A binder for this site has to cover an uneven hydrophobic surface, assembled from helix, strand and loop, while accommodating the polar backbone groups that lie among its aromatic and aliphatic side chains. The target is a peptidase A2 domain-containing protein from the zebra mussel, Dreissena polymorpha. The structures and binding effects described here are a prediction model's presumably reasonable guesses, and none has been measured.

Target sequence: MFRVEVKLNGLVIQAVVDTAAEVTLVSDRVIAQLSAKVPVLEQVLMKTAGRGLQMNGSIVGPVTIQLGDMVFKERVYVAPIEDYMLLGLDFLKKTWSCY

Starting minibinder, 94 residues: SKEEKERLRKENEKSKKAMKEAVKEVFRENGVDNVDDAKEMSEKIVKEIKKKLRELARKYKISPPLKFFVEMIESSDNPEEVLRFAAFILELEQ

A model of the two together, with the target as the first chain:
Amino acid sequence: MFRVEVKLNGLVIQAVVDTAAEVTLVSDRVIAQLSAKVPVLEQVLMKTAGRGLQMNGSIVGPVTIQLGDMVFKERVYVAPIEDYMLLGLDFLKKTWSCY
Amino acid sequence: SKEEKERLRKENEKSKKAMKEAVKEVFRENGVDNVDDAKEMSEKIVKEIKKKLRELARKYKISPPLKFFVEMIESSDNPEEVLRFAAFILELEQ
């Protein structure tokens, strides 16, 4: 399991890199811990890869994601996941193209 | 400076190409064309991928984004995750 430390709007959390996730997800609990409110942009219905299950969530942002020396400003999906944050394929593609 | 930025960009592109070729070479050496064919041999292929990427990281000065990818693969103890990431690398554009 790929684990990495990130700063999300300044909050230090452990994120899991999940190559099975199409989109990057942040726990609703983590969003609630941020000192400044993050705008909710859209309510969405999400599917997890390979399970067929659906989750209600939202798109929020922009948020600042700092990973080492790299900084990203992203809209992220928020859902009641067990981990703090899942970095999905959308994020990995942007990281690969960074430079 | 603009010259330094361009030099770093070209070096990063070279490193991306080398990373893709390393993954292709491991697949070729093991007689597989894709992740699905590698299921039975997954532990062997995973070890070889990690070894080649580790050698690449030592031999080349790789950029922070690519270093992140190498560390991600090295830290995984799930063969399916490593193979899925390797396939993802092969699909990426430069």
């Amino acid at each position: 399991m790929f684990r990495v430390e990130v700063k999300l709007n300044g909050l230090v959390i452990q994120a899991v890199v999940d190559t099975a996730a199409e989109v990057t997800l942040v726990s609703d609990r983590v969003i609630a811990q941020l000192s400044a409110k993050v705008p909710v942009l859209e309510q969405v219905l999400m599917k997890t890869a390979g399970r067929g299950l659906q989750m209600n969530g939202s798109i929020v942002g922009p948020v600042t994601i700092q990973l080492g020396d790299m900084v990203f400003k992203e809209r992220v999906y928020v859902a009641p996941i067990e981990d703090y944050m899942l970095l999905g394929l959308d994020f990995l593609k942007k990281t690969w193209s960074c430079y | 400076s603009k010259e330094e930025k361009e030099r770093l960009r070209k070096e990063n592109e070279k490193s991306k190409k080398a990373m893709k070729e390393a993954v292709k070479e491991v697949f070729r050496e093991n007689g597989v064309d894709n992740v699905d064919d590698a299921k039975e041999m997954s532990e062997k292929i995973v070890k070889e991928i990690k070894k080649k990427l580790r050698e690449l990281a030592r031999k080349y000065k790789i950029s922070p984004p690519l270093k992140f990818f190498v560390e991600m693969i090295e830290s995984s103890d799930n063969p399916e995750e490593v193979l899925r990431f390797a396939a993802f690398i092969l699909e990426l554009e430069q």

At the start, the binder surrounds target Trp96 with Lys16, Met19 and Lys20 from helix 1, Leu66 and Phe69 from helix 3, and Ile89 from helix 4. Its Phe68 and Met72 cover target Phe2, Val17, Leu67 and Met70, while its Phe85 and Phe88 meet target Leu92. Each trial changes the best binder so far, the parent.

Trial 1 makes Lys16→Met in helix 1 and Asp77→Val in a loop, with essentially no predicted effect. Methionine still lies against target Trp96 but cannot supply lysine's hydrogen bond to its backbone, which suggests that this bond is dispensable. Val77 makes no lasting contact. The parent stays.

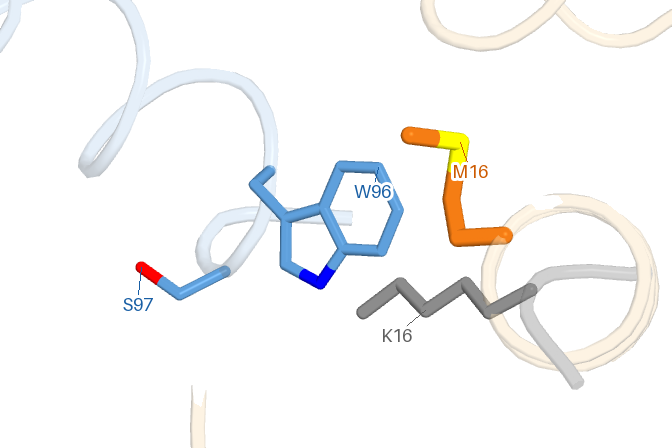
Lys16→Met beside target Trp96 and Ser97, with the old side chain gray, the new one orange and target residues blue. Dashes in these pictures mark polar contacts in a single prediction; the text counts only contacts that most of the models share.

Trial 2 pairs Pro64→Met in helix 3 with Asp77→Gly, and the calculation is indifferent. Met64 keeps target Tyr99 and reaches target Met70, but the binder's neighboring Pro65 loses target Met70, Thr95 and Cys98. One contact may simply be displacing others, and neither change is kept.

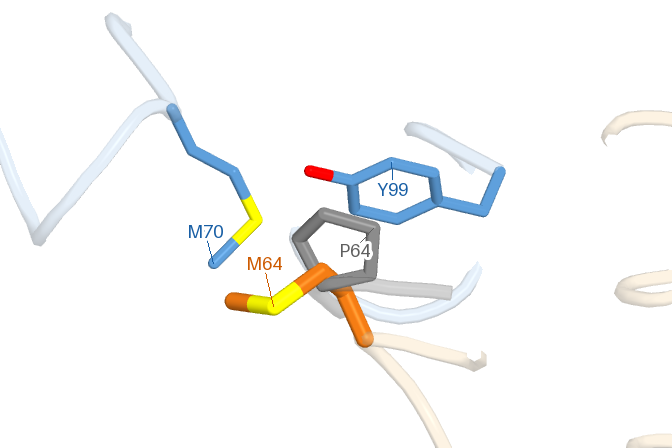
Pro64→Met with target Met70 and Tyr99.

Trial 3 combines Leu66→Arg, Phe68→Tyr and Ile73→Val in helix 3 with Arg84→Ile in helix 4, and is predicted to weaken binding. The variant cannot be placed reliably on the target, so its contacts are unknown. In the parent, Leu66 touches target Trp96 and Phe68 touches target Leu67 and Met70. A charge and a hydroxyl could suit those nonpolar neighbors poorly, but no single change can be blamed. All are dropped.

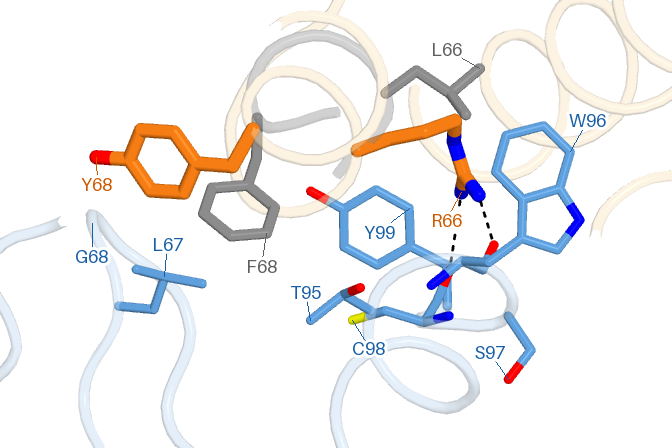
Phe68→Tyr and Leu66→Arg, with target residues including Leu67, Thr95 and Trp96.

Trial 4, Asn12→His in helix 1, leaves predicted binding about level. Histidine retains target Tyr99 and hydrogen-bonds to the target backbone at Trp96 and Cys98, while binder Lys16 loses its own bond to that stretch. The exchange apparently brings little, and the starting design remains the parent.

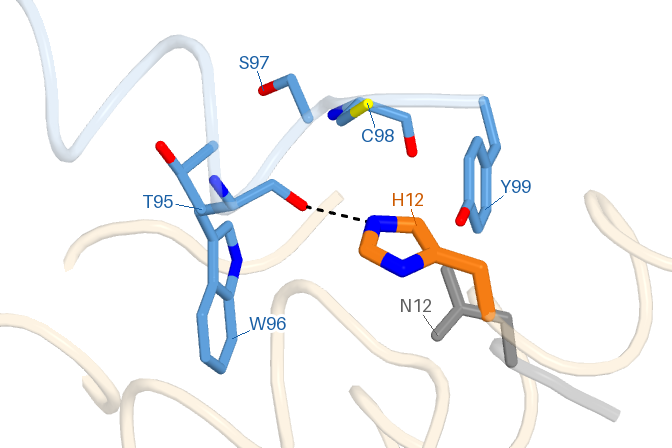
Asn12→His beside the target segment from Thr95 to Tyr99.

Trial 5 brings Lys17→Arg, Pro65→Asn, Asn78→Ser and Arg84→Glu, for a predicted gain. Binder positions 17 and 78 have no persistent contact before or after, and Glu84 gives up arginine's hydrogen bond to target Thr19. Early in helix 3, Pro65 could only rest against the surface, whereas Asn65 hydrogen-bonds to the backbone of target Thr95 and Trp96 and nestles against target Cys98 and Tyr99. An amide satisfying exposed backbone is the likeliest explanation, although it is not tested alone. All four changes enter the parent.

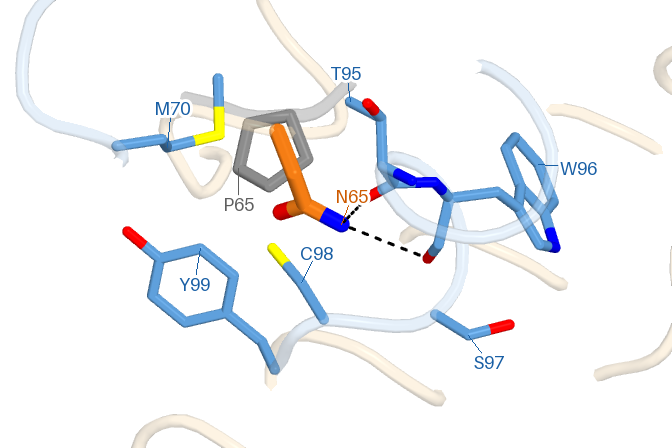
Pro65→Asn with target Met70 and Thr95 through Tyr99.

Trial 6, Ile62→Leu in the loop before helix 3 together with Leu66→Val, is favored by the calculation. The contacts do not explain why. Binder position 62 stays off the target, Val66 only grazes the target Trp96 that leucine leaned on, and binder Met19 loses that ring as well. Both changes are carried forward.

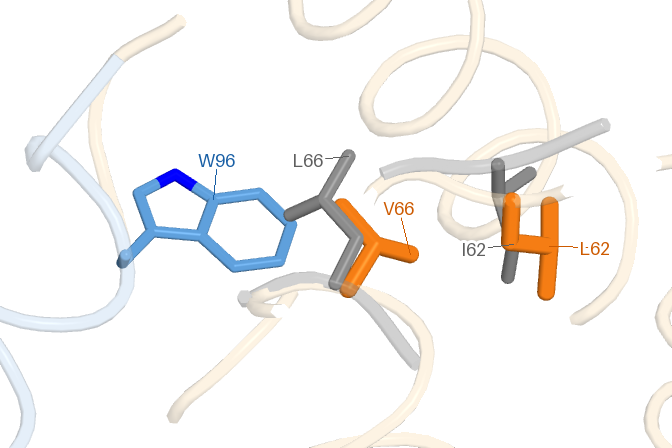
Leu66→Val and Ile62→Leu with target Trp96.

Trial 7 makes the single change Phe88→Ile in helix 4 and is predicted to strengthen binding. Phenylalanine lay on target Leu89 and Leu92; isoleucine sits on target Leu92, Lys93 and Trp96. Binder Met19 and Val66 also close onto that tryptophan, and binder Leu8 reaches target Tyr99. Hydrogen bonds from binder Lys16, Glu81 and Glu93 disappear, so the smaller, branched side chain seems to allow packing that outweighs them. This becomes the parent.

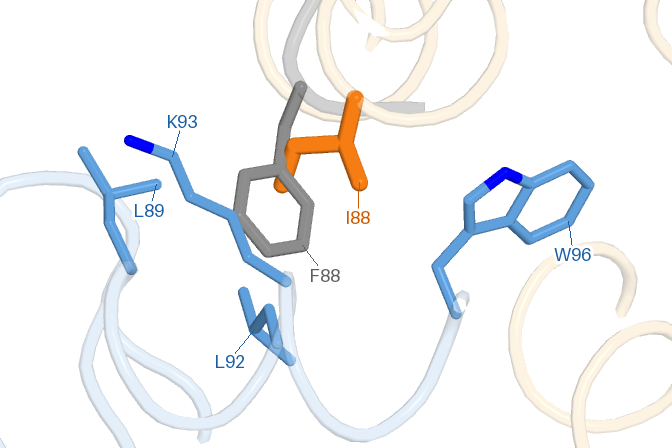
Phe88→Ile with target Leu89, Leu92, Lys93 and Trp96, the old binder superimposed on the new pose.

Trial 8, Lys16→Gln, is neutral in the calculation. Glutamine stays against target Trp96 and restores a hydrogen bond to its backbone. As in trial 1, that bond appears to count for little, and Lys16 is retained.

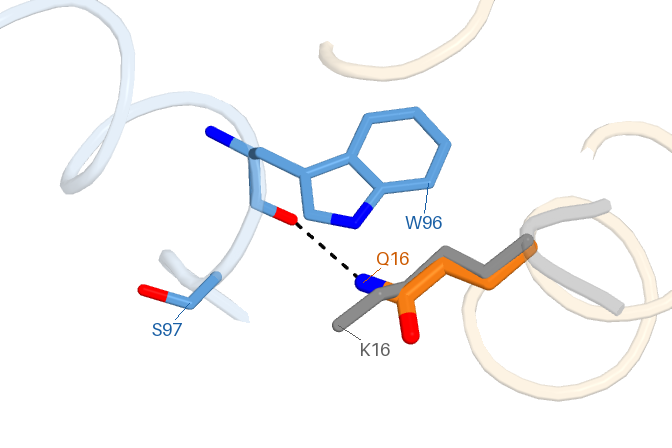
Lys16→Gln beside target Trp96 and Ser97.

Trial 9 combines Ile88→Phe with Glu91→Trp in the binder's tail, and the predicted loss is large. Phe88 returns to target Leu89 and leaves target Lys93 and Trp96, while binder Val66 and Leu8 let go of their aromatic partners. Trp91 touches target Lys93 but forfeits glutamate's hydrogen bond to target Trp96. Either change could loosen the hold on that residue, and neither is kept.

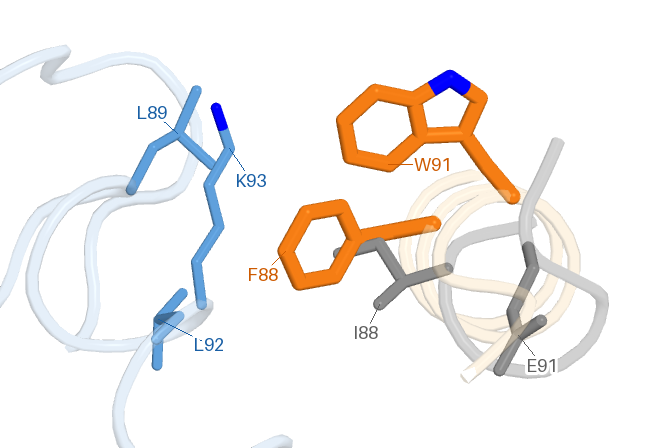
Ile88→Phe and Glu91→Trp with target Leu89, Leu92 and Lys93, the old binder superimposed on the new pose.

Trial 10 makes Lys16→Gln, Pro64→Lys, Met72→Ala and Glu81→Gly, a set strongly disfavored by the calculation. In helix 3, Met72 spanned target Phe2, Val17 and Leu92, and alanine falls short of the valine. Lys64 leaves target Tyr99, and Gly81 hardly reaches target Thr19. The whole binder shifts, and its Asn65 loses the bond to target Thr95. Removing several supports at once probably unseats it. The parent stands.

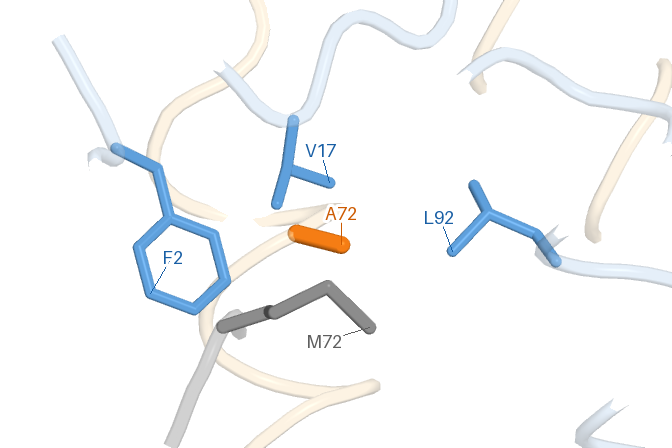
Met72→Ala with target Phe2, Val17 and Leu92.

Trial 11, with Lys16→Glu, Phe68→Leu, Glu81→Trp and Phe85→Leu, is predicted to weaken binding greatly. In this parent Phe68 covers target Phe2, Val4 and Leu67, of which leucine keeps only Phe2. Phe85 covers target Val17, Thr19 and Leu92, whereas leucine merely brushes the latter two. Glu16 stays on target Trp96, and Trp81 adds target Phe2 and Val17 and a hydrogen bond to target Thr19. The coverage lost with the phenyl rings plausibly outweighs these additions, and the set is discarded.

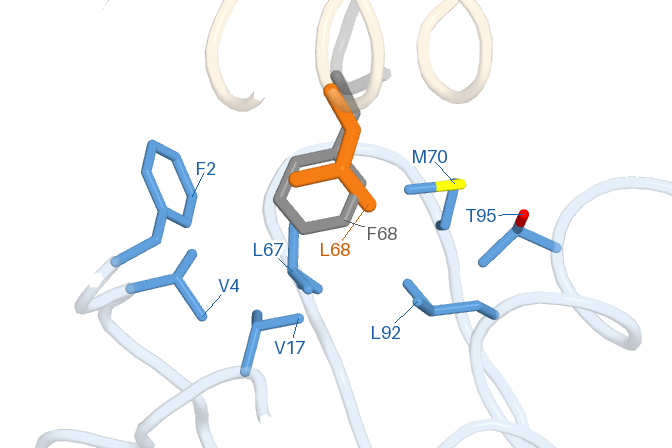
Phe68→Leu among target residues including Phe2, Val4 and Leu67.

Trial 12 joins Asn12→His and Lys16→Gln and gives a large predicted loss. Gln16 bonds to the backbone of target Trp96, but His12 only touches target Tyr99, without the hydrogen bonds it made in trial 4. Binder Leu8 loses target Tyr99, and binder Asn65 loses target Cys98. Each change was neutral alone, though histidine was tried on an earlier parent. They may compete for the same stretch of target, or histidine may not suit the present interface. Both are dropped.

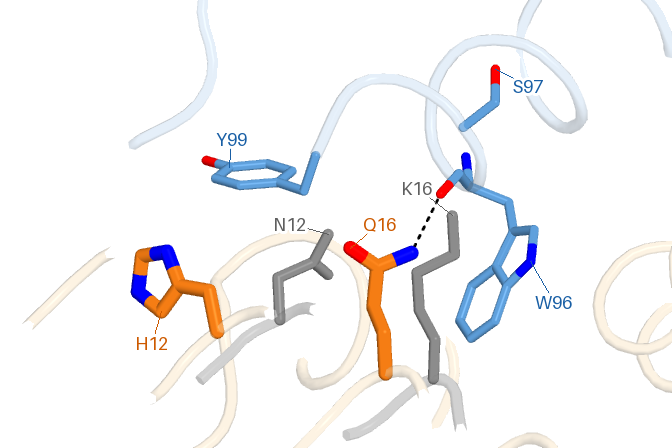
Lys16→Gln and Asn12→His with target Trp96, Ser97 and Tyr99.

Trial 13, Glu71→Phe in helix 3 plus Glu91→Gln, is heavily disfavored by the calculation. Phe71 lies on target Phe2 just as glutamate did, while Gln91 loses the hydrogen bond to target Trp96. Binder Val66 also leaves that tryptophan, and binder Met72 leaves target Leu92. Together with trial 9 this hints that Glu91 is useful, but it is never changed alone. The parent is unchanged.

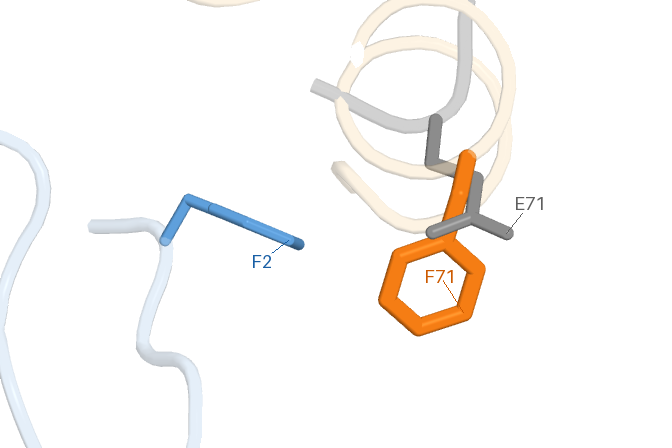
Glu71→Phe beside target Phe2.

Trial 14 makes Leu8→Met in helix 1 and Met72→Asn, with no appreciable predicted difference. Met8 keeps target Tyr99, and Asn72 keeps target Phe2 and Val17 while losing target Leu92. Both positions seem to allow some latitude, but neither change is adopted.

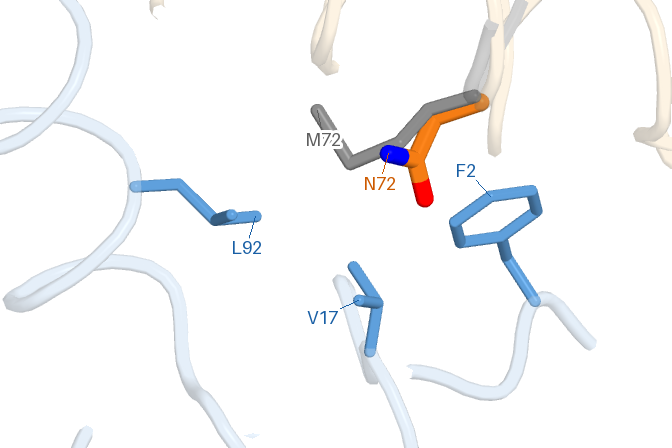
Met72→Asn with target Phe2, Val17 and Leu92.

Trial 15 changes the two ends of the binder, Glu3→Ser and Leu92→Gln, and yields a predicted gain. Neither position holds a contact with the target before or after, so the interface offers no explanation. Glutamine might suit a solvent-facing tail better than leucine, but that is conjecture. Both changes pass into the parent.

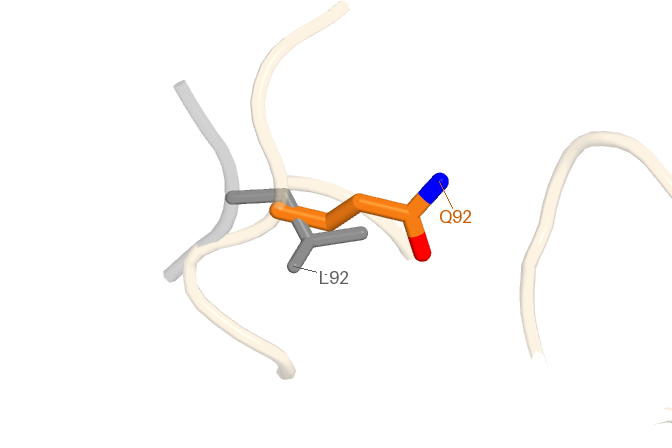
The binder's Leu92→Gln, with no target residue near enough to be drawn.

Trial 16 makes Ile88→Phe alone and is predicted to weaken binding sharply. The ring gains target Leu89 and keeps target Leu92 and Lys93, but loses target Trp96. Binder Val66, Met72 and Glu84 also part from target Trp96, Leu92 and Thr19, respectively. Here the effect belongs to one side chain, whose bulk probably disturbs the seating of helices 3 and 4. Ile88 stays.

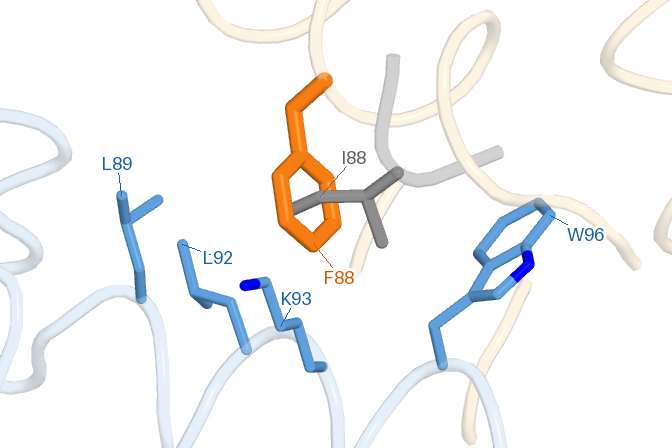
Ile88→Phe with target Leu89, Leu92, Lys93 and Trp96.

Trial 17 combines Lys16→Gln with Ile88→Phe, and the result is a large predicted loss. Gln16 makes its usual bond to the backbone of target Trp96, but the same packing disappears as in trial 16. The hydrogen bond apparently cannot compensate, and the parent is retained.

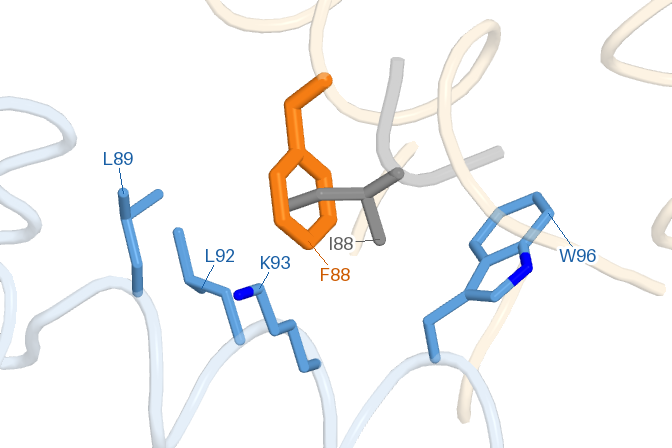
Ile88→Phe beside target Leu89, Leu92, Lys93 and Trp96.

The best design overall is that of trial 15, which the calculation strongly favors over the start and models with a confident interface. It carries Glu3→Ser, Lys17→Arg, Ile62→Leu, Pro65→Asn, Leu66→Val, Asn78→Ser, Arg84→Glu, Phe88→Ile and Leu92→Gln.

Final sequence: SKSEKERLRKENEKSKRAMKEAVKEVFRENGVDNVDDAKEMSEKIVKEIKKKLRELARKYKLSPNVKFFVEMIESSDSPEEVLEFAAIILEQEQ

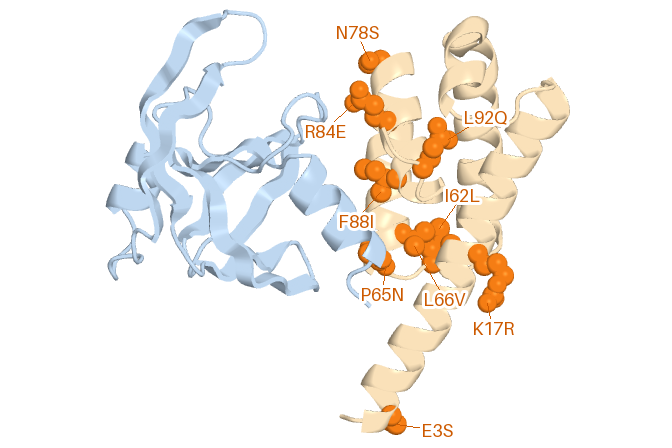
The final complex, with the target pale blue, the binder pale orange and side chains that differ from the start as orange spheres.

For this target, the predictions favor a snug, largely nonpolar enclosure of its Trp96, formed by binder Lys16, Met19, Val66, Phe69, Ile88 and Ile89. The firmest preference is at binder position 88, for compact, branched isoleucine over phenylalanine. The favored designs also have a small hydrogen-bond donor, Asn65, against the backbone of target Thr95 and Trp96, with binder Leu8, Asn12 and Pro64 around target Tyr99. Across the neighboring hydrophobic surface they keep the aromatic rings of Phe68 and Phe85, and a side chain at binder position 72 long enough to reach target Val17, although the evidence for these comes from grouped changes.

The predictions argue against phenylalanine at binder position 88, against trimming several packing residues together, and against pairing His12 with Gln16. Replacing binder Glu91 deserves caution, even though it is not among the final contacts. An extra backbone hydrogen bond from helix 1 brings no predicted gain on its own, and is not expected to make up for lost packing around target Trp96.